# Designing a nanobody against a bacterial sulfotransferase family protein

A tyrosine sits on a strand of our target, a sulfotransferase family protein from a Gammaproteobacteria bacterium, near loops rich in glutamine. What should a nanobody offer such a surface?

Target: MVQHPTRIFLLSHMRAYSSLIGHILGSHPEIDGYYEMHISYQNNRDLIKQETVYSQQESFKSGSHFLFDKLLHNKYKLNLQQLELKQPRILVTLRSPEKTIKSIIHLFQKKEQQRLYANPQEATKYYIQRLQQLSEFCQINSQLYYYFDAELIRSNSTAMLATLTQWLQLESPLNDQYQLFSKTGKSGAGDSSKSIQRGKIVTSTNSYSNIEISDELLESAEQAYRKFRSIMIEQSIEERSVN

Starting nanobody: QVQLVESGGGLVQAGGSLRLSCAVSGRTVSDYVLGWFRQAPGKEREFVATITGKNGKTLYADSVKGRFTISRDTAKNMVFLQMNSLKIEDTALYYCAVGDPASWNHRDPNSADNYWGQGTQVTVSS

Here is the predicted structure of the unmutated complex.
Amino acid sequence: MVQHPTRIFLLSHMRAYSSLIGHILGSHPEIDGYYEMHISYQNNRDLIKQETVYSQQESFKSGSHFLFDKLLHNKYKLNLQQLELKQPRILVTLRSPEKTIKSIIHLFQKKEQQRLYANPQEATKYYIQRLQQLSEFCQINSQLYYYFDAELIRSNSTAMLATLTQWLQLESPLNDQYQLFSKTGKSGAGDSSKSIQRGKIVTSTNSYSNIEISDELLESAEQAYRKFRSIMIEQSIEERSVN
Amino acid sequence: QVQLVESGGGLVQAGGSLRLSCAVSGRTVSDYVLGWFRQAPGKEREFVATITGKNGKTLYADSVKGRFTISRDTAKNMVFLQMNSLKIEDTALYYCAVGDPASWNHRDPNSADNYWGQGTQVTVSS
């Protein structure tokens, strides 16, 4: 067991490239973890729970000193004030609403169970409510996190990976090629799509043009995105955004 | 060798103003988070204000917001604290701090390897 690793937490929403980001990070020799563990971090017992959950699925790397998790839903809390964390690395990232909401709807239309987010109203409600909670987290934790637009992982991958290498203070660069792990592509553990299986960053994505969202829903999501993203950028210690 | 030297403290009447300065040597302030903390007798050191060296983003404790202004001069490698409308409860030893953005935590300034000055006394009288 790695002695009390430094934590890296990625706070985001579904379909913001978090599985890609997690796999890139988890492929780095200093970092263990790549998948959503579904843990709330409310006290120090939860940090031990994370180590236990991870060790039941994976072996800790020789020489690693970071342990990663991502939080994509409001039901999983991160209360930094109640945790004895040694220099945690907090990353907050968003993806723009239209492509995100369409991607959520598409993903859940393929599911046989748990189809709530195949409904455009519910997917849009999730997106807005998640951004609101993330904005509240950022206001409470001003200058304790880094922000980036998730699109940069694909649209400007070389520069964004260099930035993440610097922000996390890694001893070697992050790589745009990544390992596949035991939970890669499995239901409930992360990205179940075929794209994560490619083991590398690609620049093209599906448009989901066949998925319709009413103008009213889309406009409400766009307004929330502009409002909450502005707060998250303002409160960050440093940010990278799409111009 | 990293050294932080605070100056500008002193005795001032309530409602008055002081300007604190911190000269930084051995590190370029533009690469760091810069901060002011204070400690009153018998109390724990508390956060006052920070400014990021790279992009100049500021954060203030609620007790000083609107009255204090932090700034930096990257060419002179200095950080400042303009203190207006001073109150008796602002009496404290004021410390300048410099820390790495990746590990900076204004809520737990001792959790990282920050650099600290010796402090400058501010005393506010009625």
């Amino acid at each position: 067991m790695v002695q009390h690793p430094t934590r890296i937490f990625l706070l985001s929403h579904m379909r913001a490239y978090s599985s890609l980001i997690g796999h890139i990070l988890g492929s780095h020799p200093e970092i263990d973890g790549y998948y959503e563990m579904h843990i709330s971090y409310q006290n120090n017992r939860d940090l031990i729970k994370q180590e236990t959950v991870y060790s039941q699925q994976e072996s800790f790397k020789s020489g690693s000193h970071f342990l990663f998790d991502k939080l994509l839903h409001n039901k999983y809390k991160l209360n930094l004030q109640q945790l004895e964390l040694k220099q945690p690395r907090i990353l907050v990232t968003l993806r723009s609403p239209e492509k995100t909401i369409k991607s959520i709807i598409h993903l859940f239309q393929k599911k046989e169970q748990q189809r709530l987010y195949a409904n455009p109203q519910e997917a849009t409600k999730y997106y807005i409510q998640r951004l609101q909670q993330l904005s509240e987290f950022c206001q409470i934790n001003s200058q304790l996190y880094y922000y980036f637009d998730a699109e940069l992982i694909r649209s400007n991958s070389t520069a964004m990976l260099a930035t993440l290498t610097q922000w996390l203070q890694l001893e070697s660069p992050l790589n745009d090629q990544y390992q596949l792990f035991s939970k890669t592509g499995k239901s409930g553990a992360g990205d179940s799509s075929k794209s994560i299986q490619r083991g590398k960053i690609v620049t093209s994505t599906n448009s989901y043009s066949n998925i319709e969202i009413s103008d009213e829903l889309l406009e409400s999501a766009e307004q929330a995105y502009r409002k909450f993203r502005s707060i998250m950028i303002e409160q960050s210690i440093e940010e990278r955004s799409v111009n | 060798q990293v050294q932080l030297v605070e100056s500008g403290g002193g005795l001032v009447q309530a409602g008055g103003s002081l300007r604190l300065s911190c000269a930084v040597s051995g590190r370029t302030v533009s690469d760091y988070v810069l901060g002011w903390f204070r400690q009153a007798p018998g109390k724990e050191r508390e956060f006052v204000a920070t400014i990021t060296g790279k992009n100049g983003k500021t954060l203030y404790a609620d007790s000083v917001k609107g009255r204090f202004t932090i700034s930096r001069d990257t060419a002179k490698n200095m950080v400042f604290l303009q203190m207006n409308s001073l109150k008796i409860e602002d009496t404290a030893l004021y410390y300048c701090a410099v820390g790495d953005p990746a590990s900076w935590n204004h809520r737990d300034p001792n959790s990282a390897d920050n650099y600290w000055g010796q402090g400058t006394q501010v005393t506010v009288s009625s």

Every structure and verdict here comes from computation, and no affinity is measured. Numbering is sequential along each chain, without antibody conventions. Each variant is built on, and compared with, the template: the best design so far.

## S103T

Problem: Binder S103, in CDR3, rests against target Q87. What does threonine's extra methyl group do?

Solution: Predicted binding is improved, and S103T enters the template. T103 touches the same glutamine, perhaps fitting it more snugly.

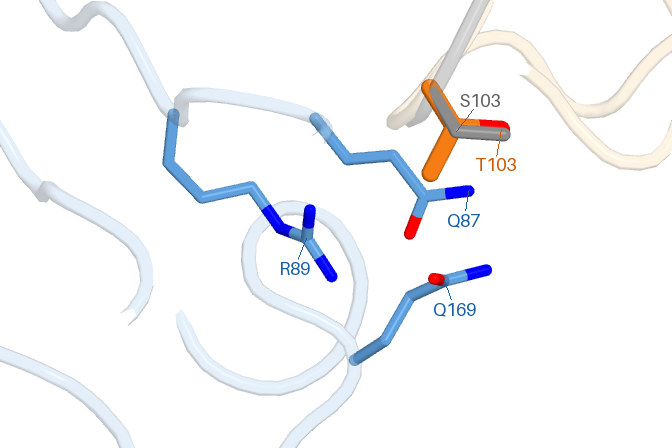
S103T beside target Q87, R89 and Q169, with the old side chain gray, the new one orange and target residues blue. These views use one predicted model apiece and draw its polar contacts as dashes; the description keeps to bonds found in a majority of the models.

## L59V

Problem: In CDR2, L59 lies against target S142 and Q143. How does the shorter valine compare?

Solution: The change is predicted to weaken binding greatly, and no reliable binding arrangement emerges. Leucine's reach may be needed to meet this target loop.

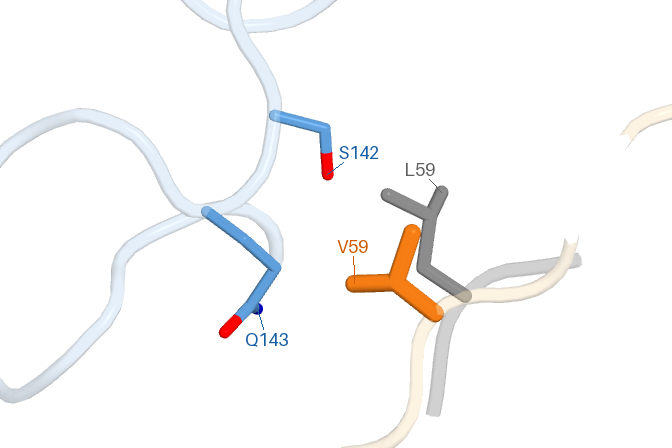
L59V with target S142 and Q143.

## L59H and R107Y

Problem: L59 touches target S142 and Q143. In CDR3, R107 touches target Q81 and L144 and hydrogen-bonds to N141 and the I140 backbone. What if they become histidine and tyrosine?

Solution: Predicted binding is sharply reduced. Y107 keeps arginine's contacts and adds target L80, but H59 retains only S142. Binder T50 and K57 lose hydrogen bonds to target Q143, and binder V33 leaves target I237. Disruption around Q143 is plausible, though neither change is isolated.

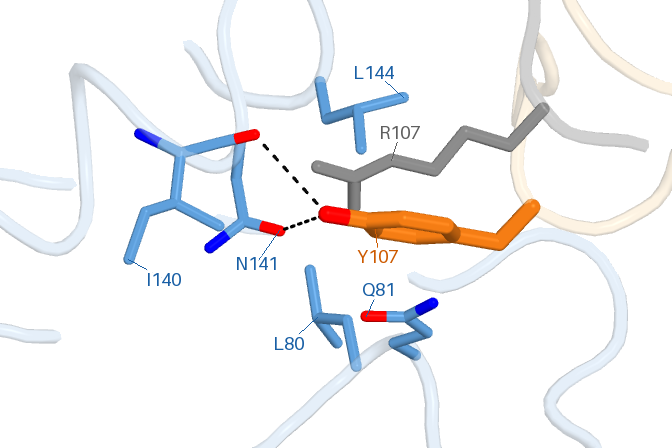
R107Y with target L80, Q81, I140, N141 and L144.

## K54R and T58D

Problem: In CDR2, K54 forms a salt bridge with target E238 near the like-charged R240, while T58 grazes target Q143. What follows from arginine and aspartate here?

Solution: The pair is predicted to destabilize the complex. R54 keeps the salt bridge and D58 still grazes Q143, so the contacts leave the decline unexplained.

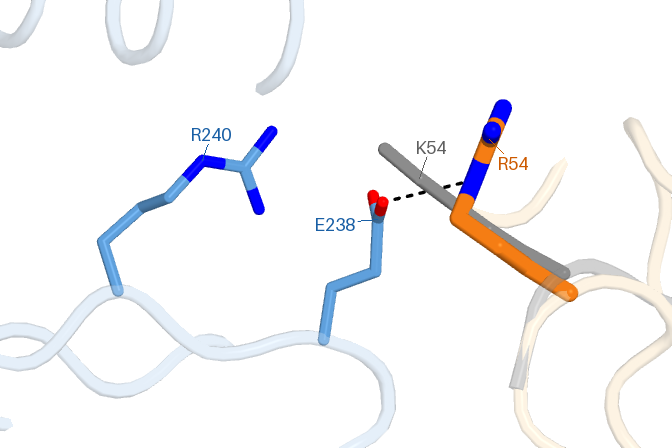
K54R with target E238 and R240.

## A102G and H106Y

Problem: In CDR3, A102 touches target Q169 and hydrogen-bonds through its backbone to target Y146; H106 leans on target L144. How do glycine and tyrosine fare?

Solution: Predicted binding is reduced. G102 keeps the hydrogen bond but loses Q169. Y106 stays on L144 and bonds to the target S142 backbone, while binder P101 gains a backbone bond to Y146. Lost packing or glycine's flexibility may outweigh these gains, though the tyrosine could also contribute.

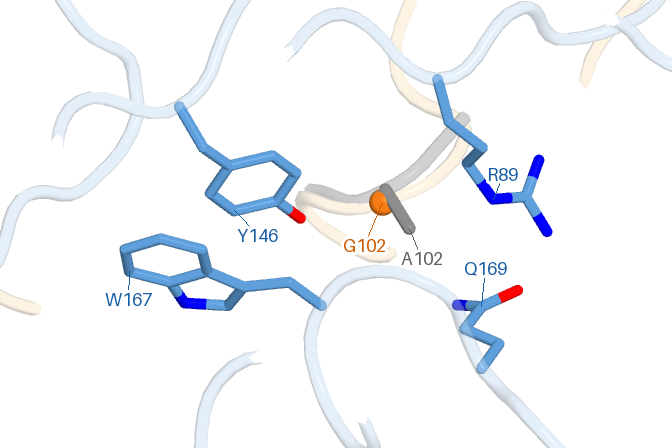
A102G with target R89, Y146, W167 and Q169.

## R107K

Problem: R107 engages target Q81, I140, N141 and L144. What happens with lysine, which carries the same charge?

Solution: Lysine is predicted to weaken binding. Only the hydrogen bond to the I140 backbone survives. Charge alone seems insufficient: arginine's broad, flat tip can pack and donate several hydrogen bonds at once.

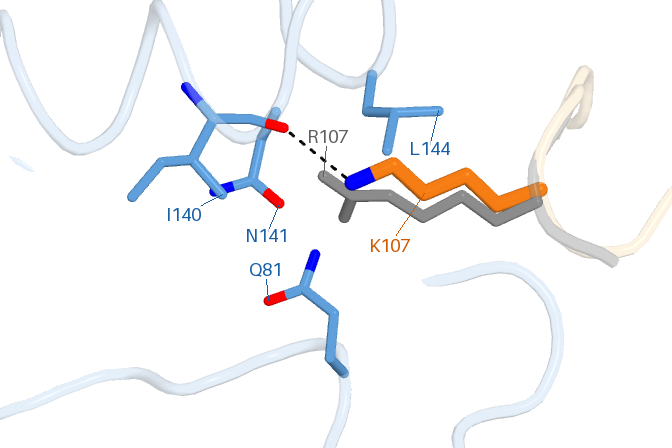
R107K with target Q81, I140, N141 and L144.

## T103W and H106R

Problem: T103 contacts target Q87, and H106 contacts target L144. What comes of enlarging them to tryptophan and arginine?

Solution: Together they are predicted to destabilize the complex severely, leaving no dependable placement for the nanobody. Crowding is possible, but either residue could be responsible.

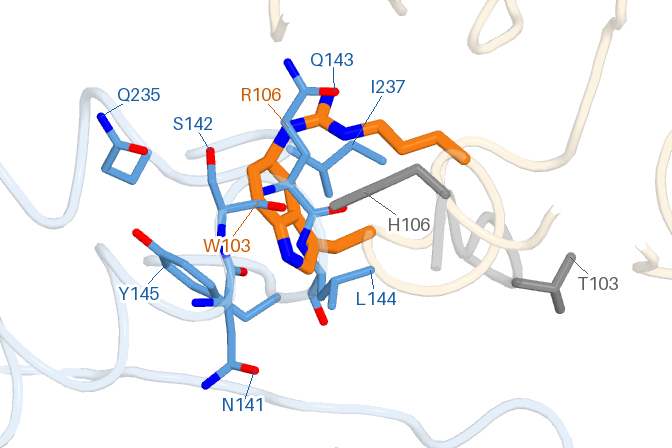
T103W and H106R laid onto the template's pose, near target N141, S142, Q143, L144, Y145, Q235 and I237.

## P101V and S111R

Problem: In CDR3, P101 rests on target I237, and S111 just brushes target Q87. What do valine and arginine bring?

Solution: This pair is predicted to strengthen binding, and both changes join the template. V101 touches target I237 and E238 and makes a backbone hydrogen bond to Y146. R111 lies against Q87 and hydrogen-bonds to it. Binder A102 gains target W167, and binder W104 gains I237.

Three binder–target links disappear: T50–Q143, D100–Q169 and the K54–E238 salt bridge. A better-seated CDR3 probably compensates, although neither change can claim the credit alone.

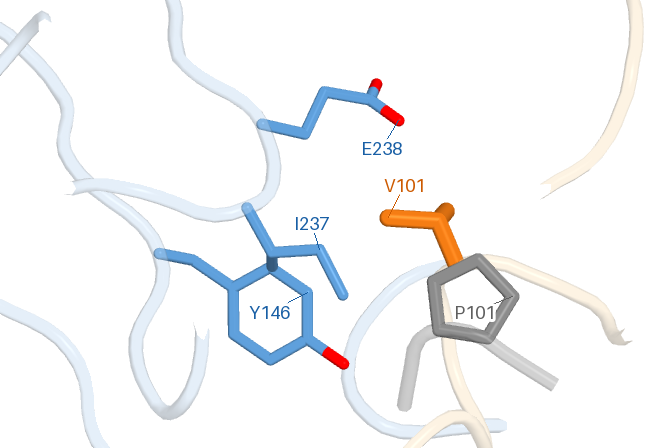
P101V with target Y146, I237 and E238.

## R107G

Problem: R107 still spans target Q81, I140, N141 and L144. How does the complex respond to glycine?

Solution: Predicted binding is greatly reduced, with no credible docked arrangement. Glycine has no side chain, so this fits the inference from lysine that position 107 serves as an anchor.

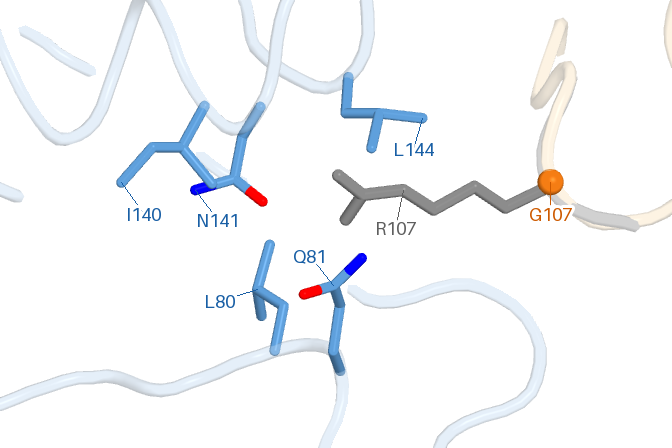
R107G laid onto the template's pose, near target L80, Q81, I140, N141 and L144.

## T52L

Problem: T52, in CDR2, makes only glancing contact with target Q143 and I237. What would leucine do there?

Solution: It is predicted to weaken binding drastically, and the nanobody's position becomes uncertain. Light contact need not mean spare room: leucine may crowd the interface or disturb CDR2's shape.

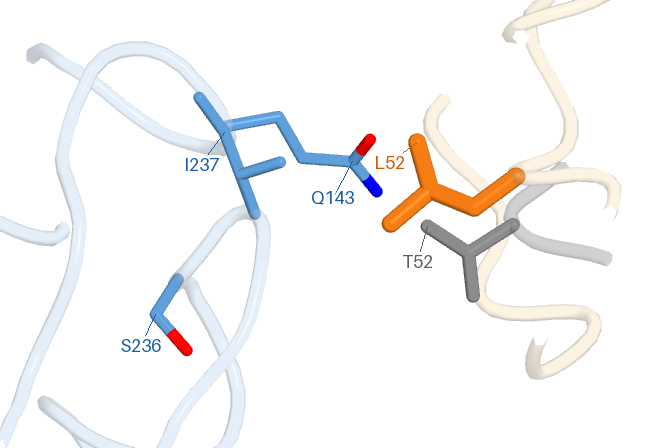
T52L with target Q143, S236 and I237.

## A102G and H106P

Problem: A102 now touches target W167 and Q169 while bonding to Y146. H106 touches target L144 and bonds to the S142 backbone. What about glycine and proline?

Solution: The combination is predicted to destabilize the complex profoundly, and no trustworthy pose results. Glycine loosens a backbone and proline constrains it, so either could reshape CDR3.

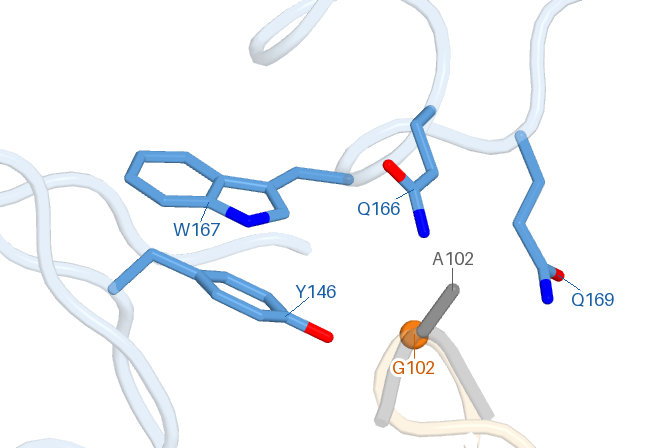
A102G with target Y146, Q166, W167 and Q169.

## H106E

Problem: H106 meets target L144 and the S142 backbone. How does glutamate behave in its place?

Solution: Predicted binding is steeply reduced, and the complex cannot be modelled with confidence. A carboxylate is probably a poor neighbor for leucine, and it cannot donate a hydrogen bond to a backbone carbonyl.

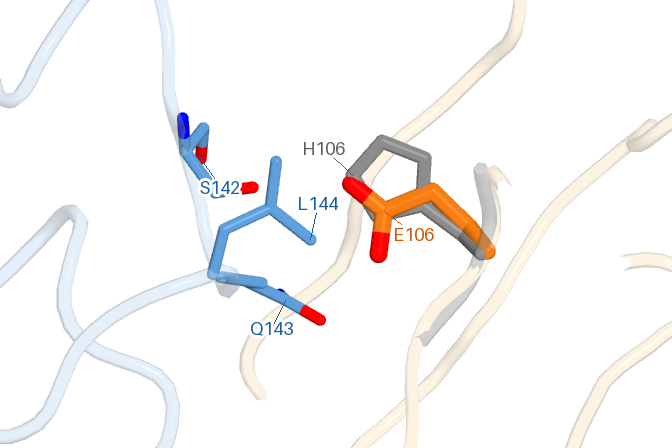
H106E laid onto the template's pose, near target S142, Q143 and L144.

## A102L and H106Y

Problem: A102 contacts target Y146, W167 and Q169; H106 contacts target S142 and L144. What do the larger leucine and tyrosine do?

Solution: They are predicted to weaken binding. Y106 preserves histidine's contacts, while L102 keeps its packing but loses the Y146 bond. Binder L59 leaves target Q143, R111 loses its bond to target Q87, and K54 is no longer near target R240. Added bulk may shift the nanobody, though neither change is tested alone.

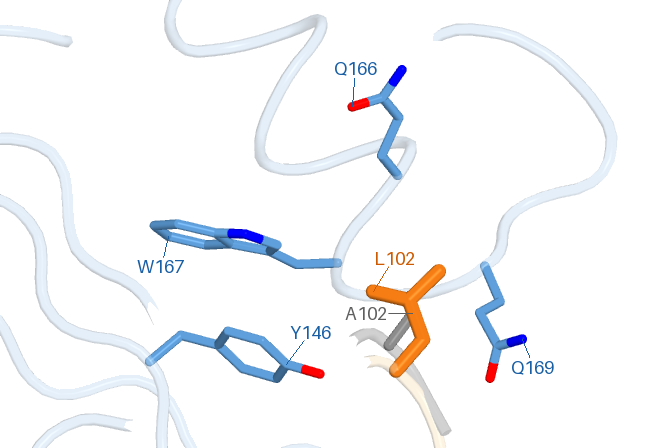
A102L with target Y146, Q166, W167 and Q169.

## V33D and A102S

Problem: V33, in CDR1, rests on target I237, and A102 sits against target Y146, W167 and Q169. How do the more polar aspartate and serine fare?

Solution: Predicted binding is far lower, with no convincing pose. Burying a charge against isoleucine is a likely cost, but serine's share is unknown.

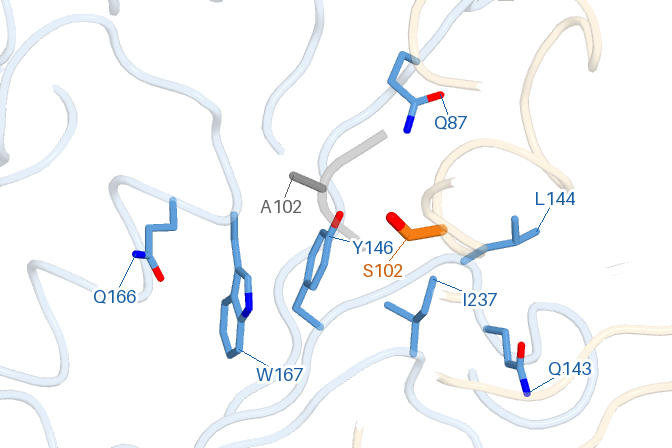
A102S laid onto the template's pose, near target Q87, Q143, L144, Y146, Q166, W167 and I237.

## The resulting design

The best design carries S103T, P101V and S111R, and its predicted binding is much improved over the start, with a confidently modelled interface.

Final nanobody: QVQLVESGGGLVQAGGSLRLSCAVSGRTVSDYVLGWFRQAPGKEREFVATITGKNGKTLYADSVKGRFTISRDTAKNMVFLQMNSLKIEDTALYYCAVGDVATWNHRDPNRADNYWGQGTQVTVSS

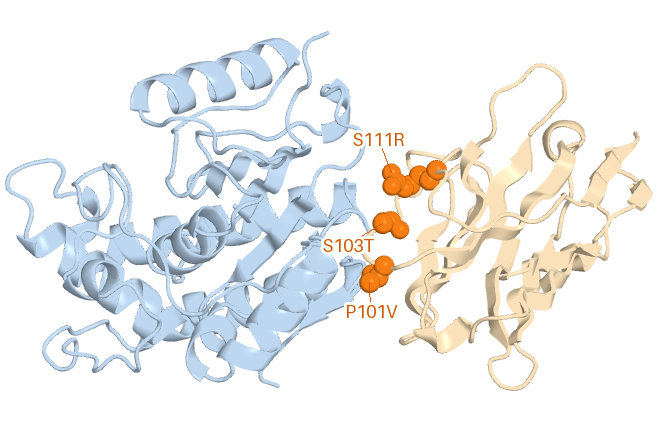
The whole final complex, with the target pale blue, the binder pale orange and side chains that differ from the start as orange spheres.

## What does this target want?

The predictions favor nonpolar cover for target I237, supplied by binder V33, V101 and W104, and backbone hydrogen bonds from binder 101 and 102 to target Y146. Alanine at 102 also fits against target W167 and Q169; every replacement tried scores lower, though always alongside another change.

Along the target loop around S142, they favor leucine at binder 59, histidine at 106 and arginine at 107. Binder K57, never varied, bonds to target I233 and S236 and pairs with E239. Near target Q87, they favor threonine at 103 and, in company with V101, arginine at 111.

The predictions argue against shortening binder 59, putting lysine or glycine at 107, enlarging 52 to leucine, or placing an acid at 106. Less certainly, they discourage an acid at 33 and added bulk at 102 or 103.